Q: The target is a GIY-YIG catalytic domain-containing protein from Actinomycetes: MEATALVTPDRLWSAQEVLVRPSPVPAAAGVYGWHFKQSPHPDLDAGRLLYVGIAPRYMANRTSTQNLRKRVRNHYRGNAASSTLRLTLGCLLGLELRRVGNGQKMTFGKAGEATLSQWMADNARVCWIEQNEPWTLESRLISPLDLPLNLAQNRHNAFHGRLEELRAGARQRAKELPISS

The starting design is a 68-residue minibinder: MDFKDLMELFGFDSIKELDRLLKEDPVPLLAYLKKELKKQGLFSDEEIDSIIQDFLKSFAEEFYKENQ

Predicted complex (target, then binder):
């Protein structure tokens, strides 16, 4: 089964293992999966595949330089504005989403993003499949797999409504708070 | 939004890459940008349009700097 490498991978990799030079994550197109040693939410199980993403994401960009290595690094080291996975995890973990800069950018702030990065270093584990056209594999994976942290193409998941409500609530609270400096 | 964060969110590594995609066919590119912002679930359609306008303005400014 194409998804076996993500659901029951031979190896899961920590931030410490993948953020080194040279990274074991290939500089290639593919699909990546995320497991968590501790659950980010009491209604979600630890130790299983919860989220899938792809690189590159733009199908028409035939010469894209986005790859598994770059995308995985951004999920571990970026912020909620640049990573939907980070946005989702931070909201589940109860971090406060804030408007920053001119008020259109939303992150957990410097301290919140640092807390999330440490939590992911401790708990988030990644695996992958190399694939030249990952959007086709992503579509086939999301429908049959229980991927509670994915929103797109995932309306059938039991957690979908809760995740939508959680992010909408975080957005509303961020809009009500003063812009963070 | 921060231009750098949007480039990362959209999955573009360089100004040159974005320039090429805009010159090849802007219609599917703009649709893709809207789709990626909608995935975040943080913005209304009007806010998304404003973010994209600001992003393209920032792109033009960055492109000008690189060609000075």
């Amino acid at each position: 089964m194409e998804a076996t490498a993500l659901v029951t991978p031979d190896r899961l990799w920590s931030a410490q293992e993948v953020l080194v030079r040279p990274s074991p994550v290939p500089a290639a197109a593919g699909v990546y999966g995320w497991h968590f040693k501790q659950s980010p939410h009491p209604d979600l199980d630890a130790g299983r595949l919860l989220y899938v993403g792809i690189a590159p994401r733009y199908m028409a960009n035939r010469t894209s330089t986005q790859n598994l290595r770059k995308r995985v690094r951004n999920h571990y080291r970026g912020n909620a504005a640049s990573s939907t996975l980070r946005l989702t995890l931070g909201c589940l973990l109860g971090l406060e989403l804030r408007r920053v800069g001119n008020g259109q950018k939303m992150t957990f702030g410097k301290a919140g993003e640092a807390t999330l990065s440490q939590w992911m270093a401790d708990n988030a584990r990644v695996c992958w499949i190399e694939q030249n056209e990952p959007w086709t594999l992503e579509s086939r994976l999301i429908s049959p797999l229980d991927l509670p942290l994915n929103l797109a193409q995932n309306r059938h998941n039991a957690f979908h409504g809760r995740l939508e409500e959680l992010r909408a609530g975080a957005r509303q609270r961020a809009k009500e708070l003063p812009i963070s400096s | 939004m921060d231009f750098k964060d949007l480039m990362e969110l959209f999955g573009f590594d360089s100004i040159k890459e974005l320039d090429r995609l805009l010159k090849e066919d802007p219609v599917p590119l703009l649709a893709y940008l809207k789709k990626e912002l909608k995935k975040q679930g943080l913005f209304s359609d009007e806010e998304i349009d404003s973010i994209i306008q600001d992003f393209l303005k920032s792109f033009a400014e960055e492109f000008y700097k690189e060609n000075q």

Where do they meet?

A: Binder D2 and D5 form salt bridges with target K105, while binder E8 and L9 lie against target S82. Binder D13, E17 and R20 hydrogen-bond to the target loop carrying N61, T63 and T65. Binder L21, L29 and Y32 gather around target Y58, and binder L42 rests on target L87 and M106. All structures and effects here come from computation, not experiment.

Q: Binder F3, in helix 1, has no lasting contact with the target. What does F3K do?

A: It is predicted to be beneficial, so this variant becomes the template, the design that further mutations build on. The lysine makes no lasting contact either. Elsewhere, binder F12 meets target Y58 and binder Q40 meets target L87, while binder E8 loses its salt bridge to target R71. The benefit seems indirect.

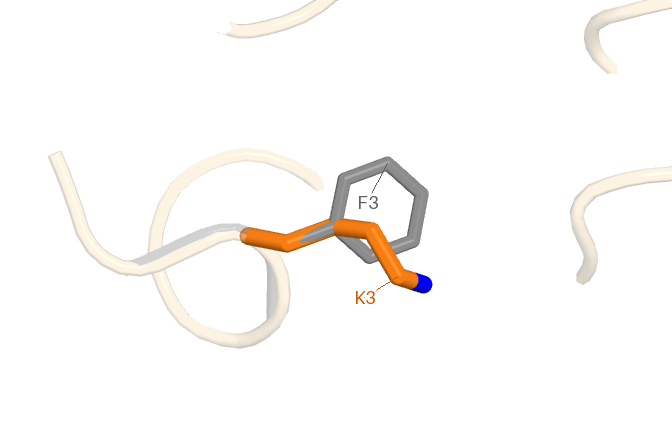
F3K, with no target residue near enough to draw; close-ups show the old side chain gray, the new one orange and target residues blue. Here and below, any dashes link polar atoms that lie close in one sampled model; only those that persist from model to model count as bonds in the text.

Q: Binder D2 packs and pairs with target K105, and binder P28, in helix 3, grazes target Y58. What about D2T with P28F?

A: The variant scores far below the template and cannot be placed reliably on the target. Either the lost charge or the bulky replacement for proline could be responsible.

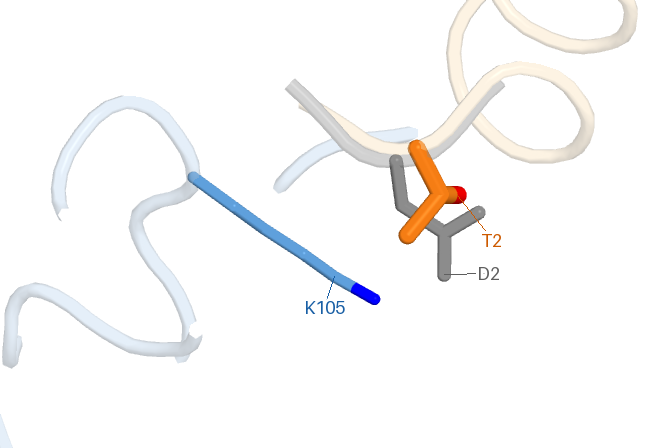
D2T beside target K105.

Q: Binder F12, in a loop, leans on target Y58. How does F12L fare?

A: Predicted binding is much weaker, and the binder's position becomes uncertain. Leucine is still hydrophobic, so the ring's size or flat shape may matter.

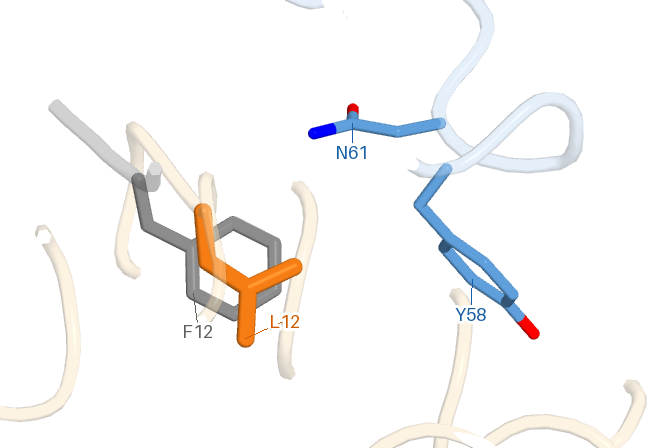
F12L with target Y58 and N61.

Q: Binder F10, in helix 1, only brushes target R57. What happens with F10D?

A: The modelled interface deteriorates sharply, leaving no dependable arrangement. That light contact hardly explains it; perhaps the ring supports the binder's own fold.

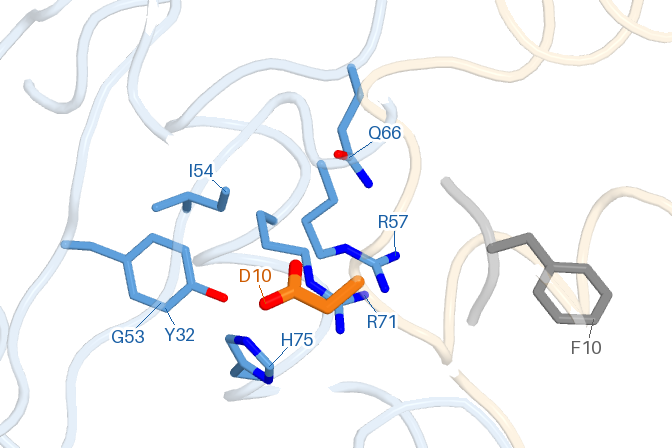
F10D laid onto the template's pose, near target I54, R57, Q66 and R71.

Q: And F10E, at that same position by target R57?

A: It too is predicted to be strongly deleterious, with no trustworthy placement. Both acids fare badly, suggesting that this position needs hydrophobic bulk or tolerates negative charge poorly.

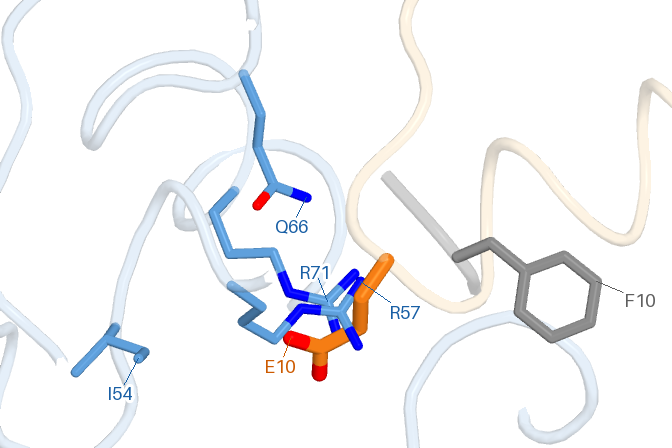
F10E laid onto the template's pose, near target I54, R57, Q66 and R71.

Q: D2E lengthens the binder loop residue that packs and pairs with target K105. Does that matter?

A: It is predicted to be neutral, and the template stays. Glutamate loses the packing but keeps the salt bridge, so the charge may be what counts.

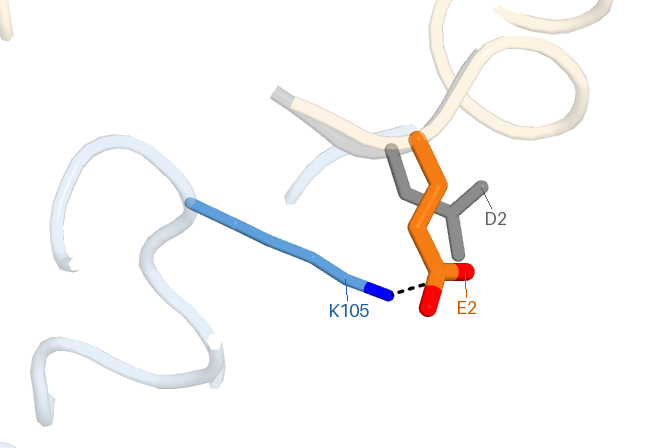
D2E beside target K105.

Q: Binder D5, in helix 1, hydrogen-bonds to target N79, touches target A81 and pairs with target K105. What of D5Q?

A: Predicted binding is far weaker, and no convincing complex emerges. Glutamine is uncharged and longer, so it gives up the salt bridge and may misplace the hydrogen bond.

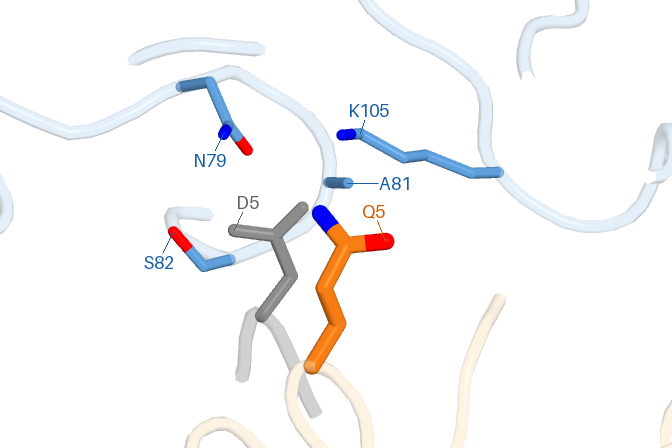
D5Q among target N79, A81, S82 and K105.

Q: Binder E8, in the same helix, lies against target N74 and S82 and has a backbone hydrogen bond to target R71. What does E8D do?

A: The modelled interface improves greatly, making this the new template. Aspartate keeps only the backbone bond, but binder D5 now contacts target S82 and binder D13 contacts target T65. Binder E36 loses packing with target R57, and binder Q40 its bond to target A81. The shorter side chain may let its neighbours settle closer.

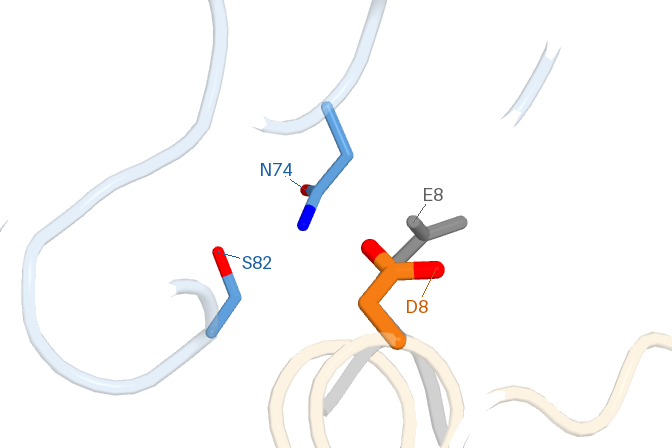
E8D with target N74 and S82.

Q: Binder K39, in helix 3, touches target A152, bonds through its backbone to target R167 and sits near positively charged target R57. Binder F59, in helix 4, has no stable target contact. What about K39A with F59A?

A: The variant scores above the template, and both mutations carry forward. Binder A39 just grazes target T84, L151 and R167, and the backbone bond of binder L9 switches from target R57 to R71. Relieving repulsion may help, although binder K35 now approaches target R57. Neither mutation can be credited alone.

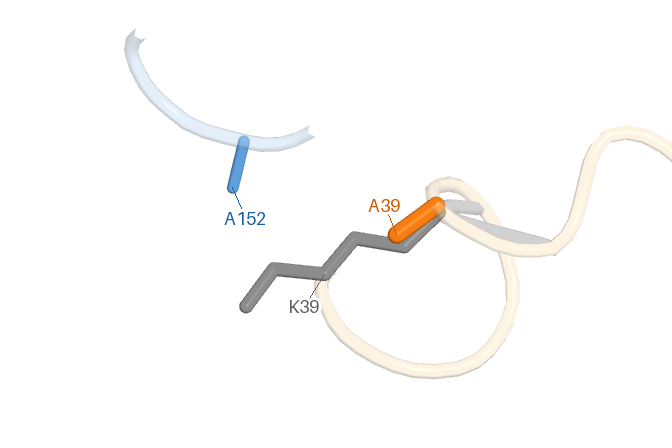
K39A beside target A152.

Q: Binder D8 has its backbone bond to target R71, and binder L29, in helix 3, both packs against and backbone-bonds to target Y58. How about D8P with L29Q?

A: Together they are predicted to be highly deleterious, with the binding geometry unresolved. Proline may distort helix 1, or polar glutamine may spoil the packing around target Y58.

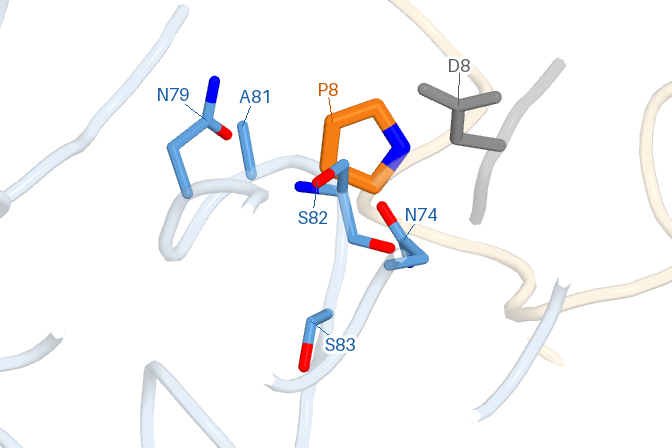
D8P laid onto the template's pose, near target N74, N79, A81, S82 and S83.

Q: Binder Y32, in helix 3, rests against target R57 and Y58. What follows from Y32F?

A: It scores about level with the template and is not kept. Both contacts persist, and binder K35 is no longer close to target R57. The ring apparently suffices without its hydroxyl.

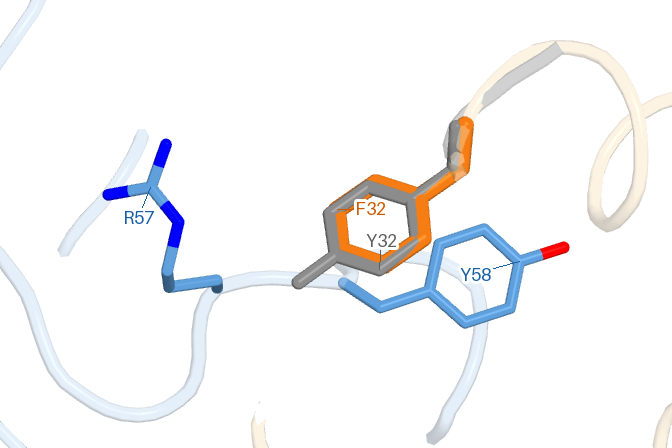
Y32F with target R57 and Y58.

Q: Binder L9, in helix 1, touches target S82 and backbone-bonds to target R71. What does L9Y do?

A: Predicted binding is weaker. Tyrosine touches target S82 and T84, and its backbone bond moves to target R57. Binder F43 and S50 gain contacts around target Q104, but binder M1, D2 and D5 each lose some. The larger ring may displace the binder's N-terminal end.

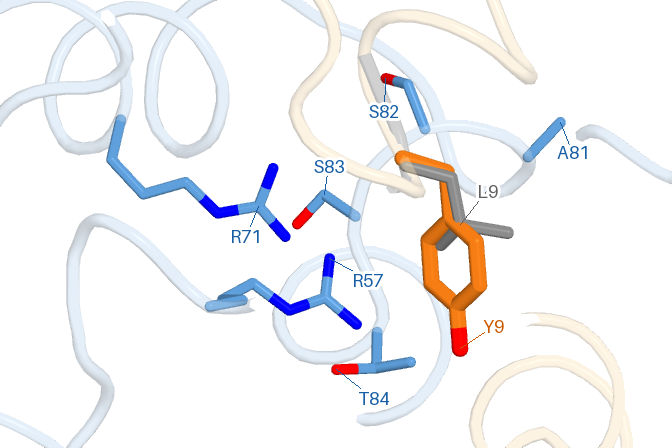
L9Y near target R57, R71, S82 and T84.

Q: What if D2E, at target K105, is combined with L9K, at target S82 and R71?

A: The modelled interface deteriorates markedly. The lysine still touches target S82 and bonds to target T84, but the bond to target R71 goes. Binder E2 meets target K105 without a salt bridge, and binder M1 loses target Q104 and K105. D2E is neutral on an earlier template, so suspicion falls on L9K or the combination.

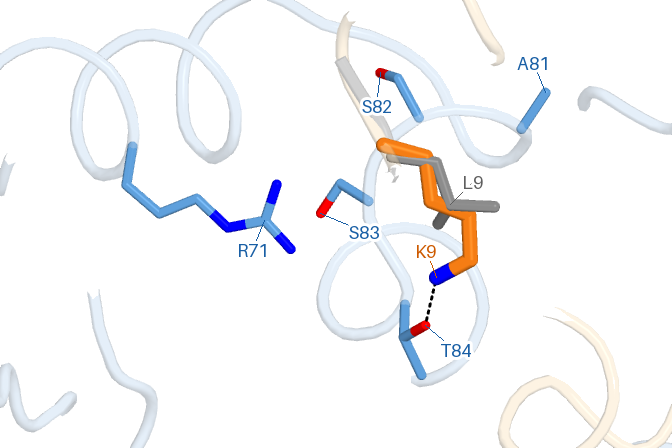
L9K near target R71, S82 and T84.

Q: In helix 2, binder E17 hydrogen-bonds to target N61, and binder R20 to target N61 and T63. What about E17K with R20H?

A: This variant scores far below the template. Lysine touches target N61 and bonds to target T63, but histidine finds no lasting partner, and binder L9, D13 and L21 lose contacts. Histidine may be too short, or the charge reversal may unsettle the region.

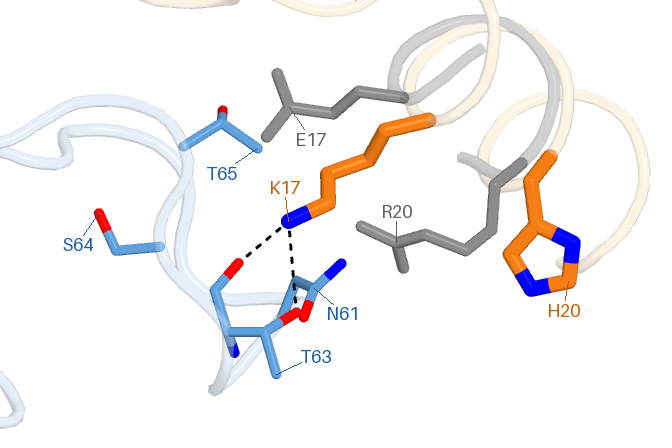
E17K and R20H with target N61, T63, S64 and T65.

Q: And L9M with E17K, changing the leucine at target S82 and R71 and the glutamate at target N61?

A: Predicted binding is much weaker, and the binder shifts. Methionine keeps target S82 and backbone-bonds to target Q66, while lysine merely skims target T63 and T65. New contacts form with target Y58 and K70, but binder M1 lets go of target Q104 and K105. Both E17K variants fare poorly, though neither isolates it.

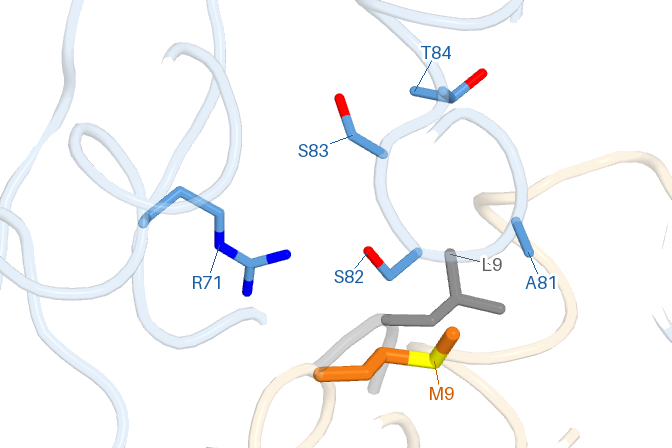
L9M near target R71, S82 and T84.

Q: Binder S58, in helix 4, has no regular partner on the target. What does S58E change?

A: Predicted binding is essentially unchanged, so the template stands. Glutamate finds no partner either, which probably explains the tolerance, although binder D13 loses a bond to the backbone of target Q66.

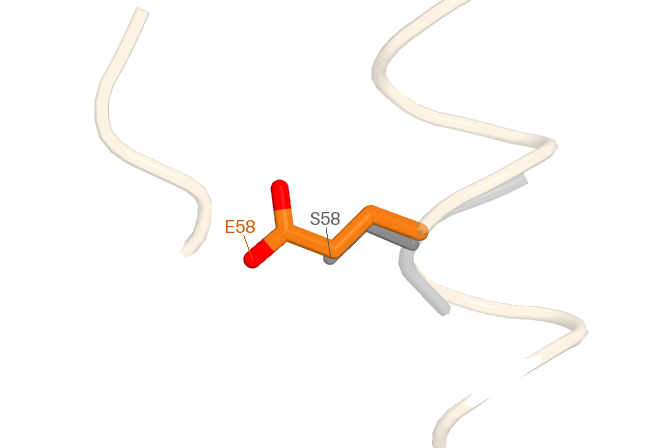
S58E, with no target residue near enough to draw.

Q: Binder G11 lightly touches target S64, Q66 and R71, and its loop neighbour F12 leans on target Y58. How does G11E with F12V fare?

A: The modelled interface deteriorates severely, with no well-defined placement. Losing the ring would fit the F12L result, but the loop may also need glycine's small size and flexibility.

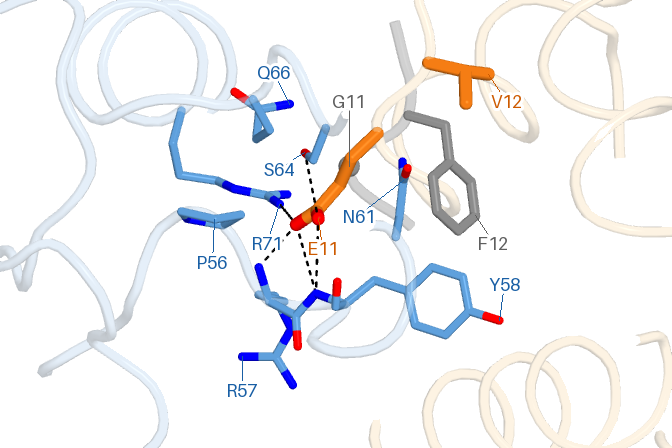
G11E and F12V near target Y58, S64, Q66 and R71.

Q: Binder S44, in a loop, just reaches target R171. What about S44T?

A: It is predicted to be neutral and is not adopted. Threonine makes the same glancing contact, so there seems to be room for its methyl group but little to gain.

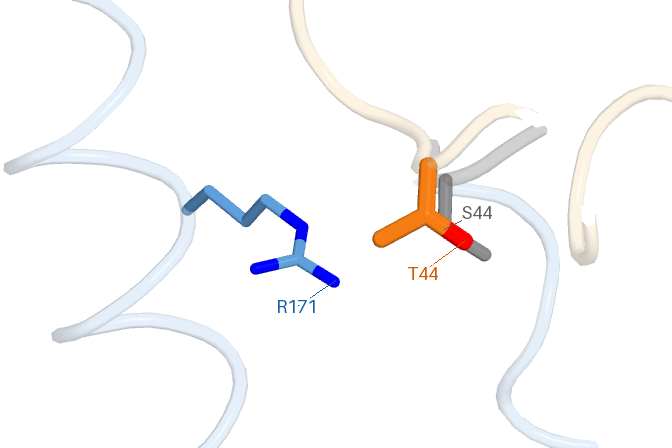
S44T beside target R171.

Q: Which design is best overall?

A: The one carrying F3K, E8D, K39A and F59A, which scores far above the start and has a confidently modelled interface: MDKKDLMDLFGFDSIKELDRLLKEDPVPLLAYLKKELKAQGLFSDEEIDSIIQDFLKSAAEEFYKENQ

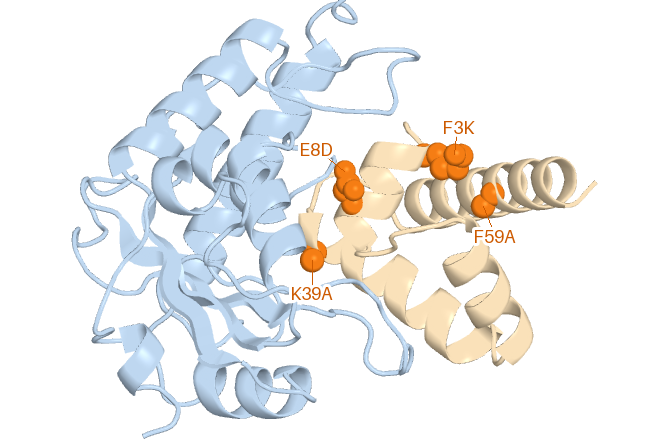
The final complex, with the target pale blue, the binder pale orange and the side chains of F3K, E8D, K39A and F59A as orange spheres.

Q: What does this target want from a binder?

A: The predictions favor acids facing its basic residues: binder D2 and D5 at target K105, with glutamate also tolerated at position 2 as a lone change. Binder D13, E36 and E47 pair with target K70, R57 and R171 respectively, though no variant tests them. Near target S82, they favor short aspartate over glutamate at binder position 8, and leucine over tyrosine at 9.

Around target Y58 they favor a hydrophobic cluster of binder F12, L21, L29 and either tyrosine or phenylalanine at 32. The best model also keeps binder E17 and R20 as hydrogen-bond partners for target N61, and binder L42 against target L87 and M106.

The clearest changes to avoid in the binder are acids at F10, leucine at F12 and glutamine at D5. Proline at 8, lysine at 17 and replacing G11 look risky, but only on the evidence of paired mutations.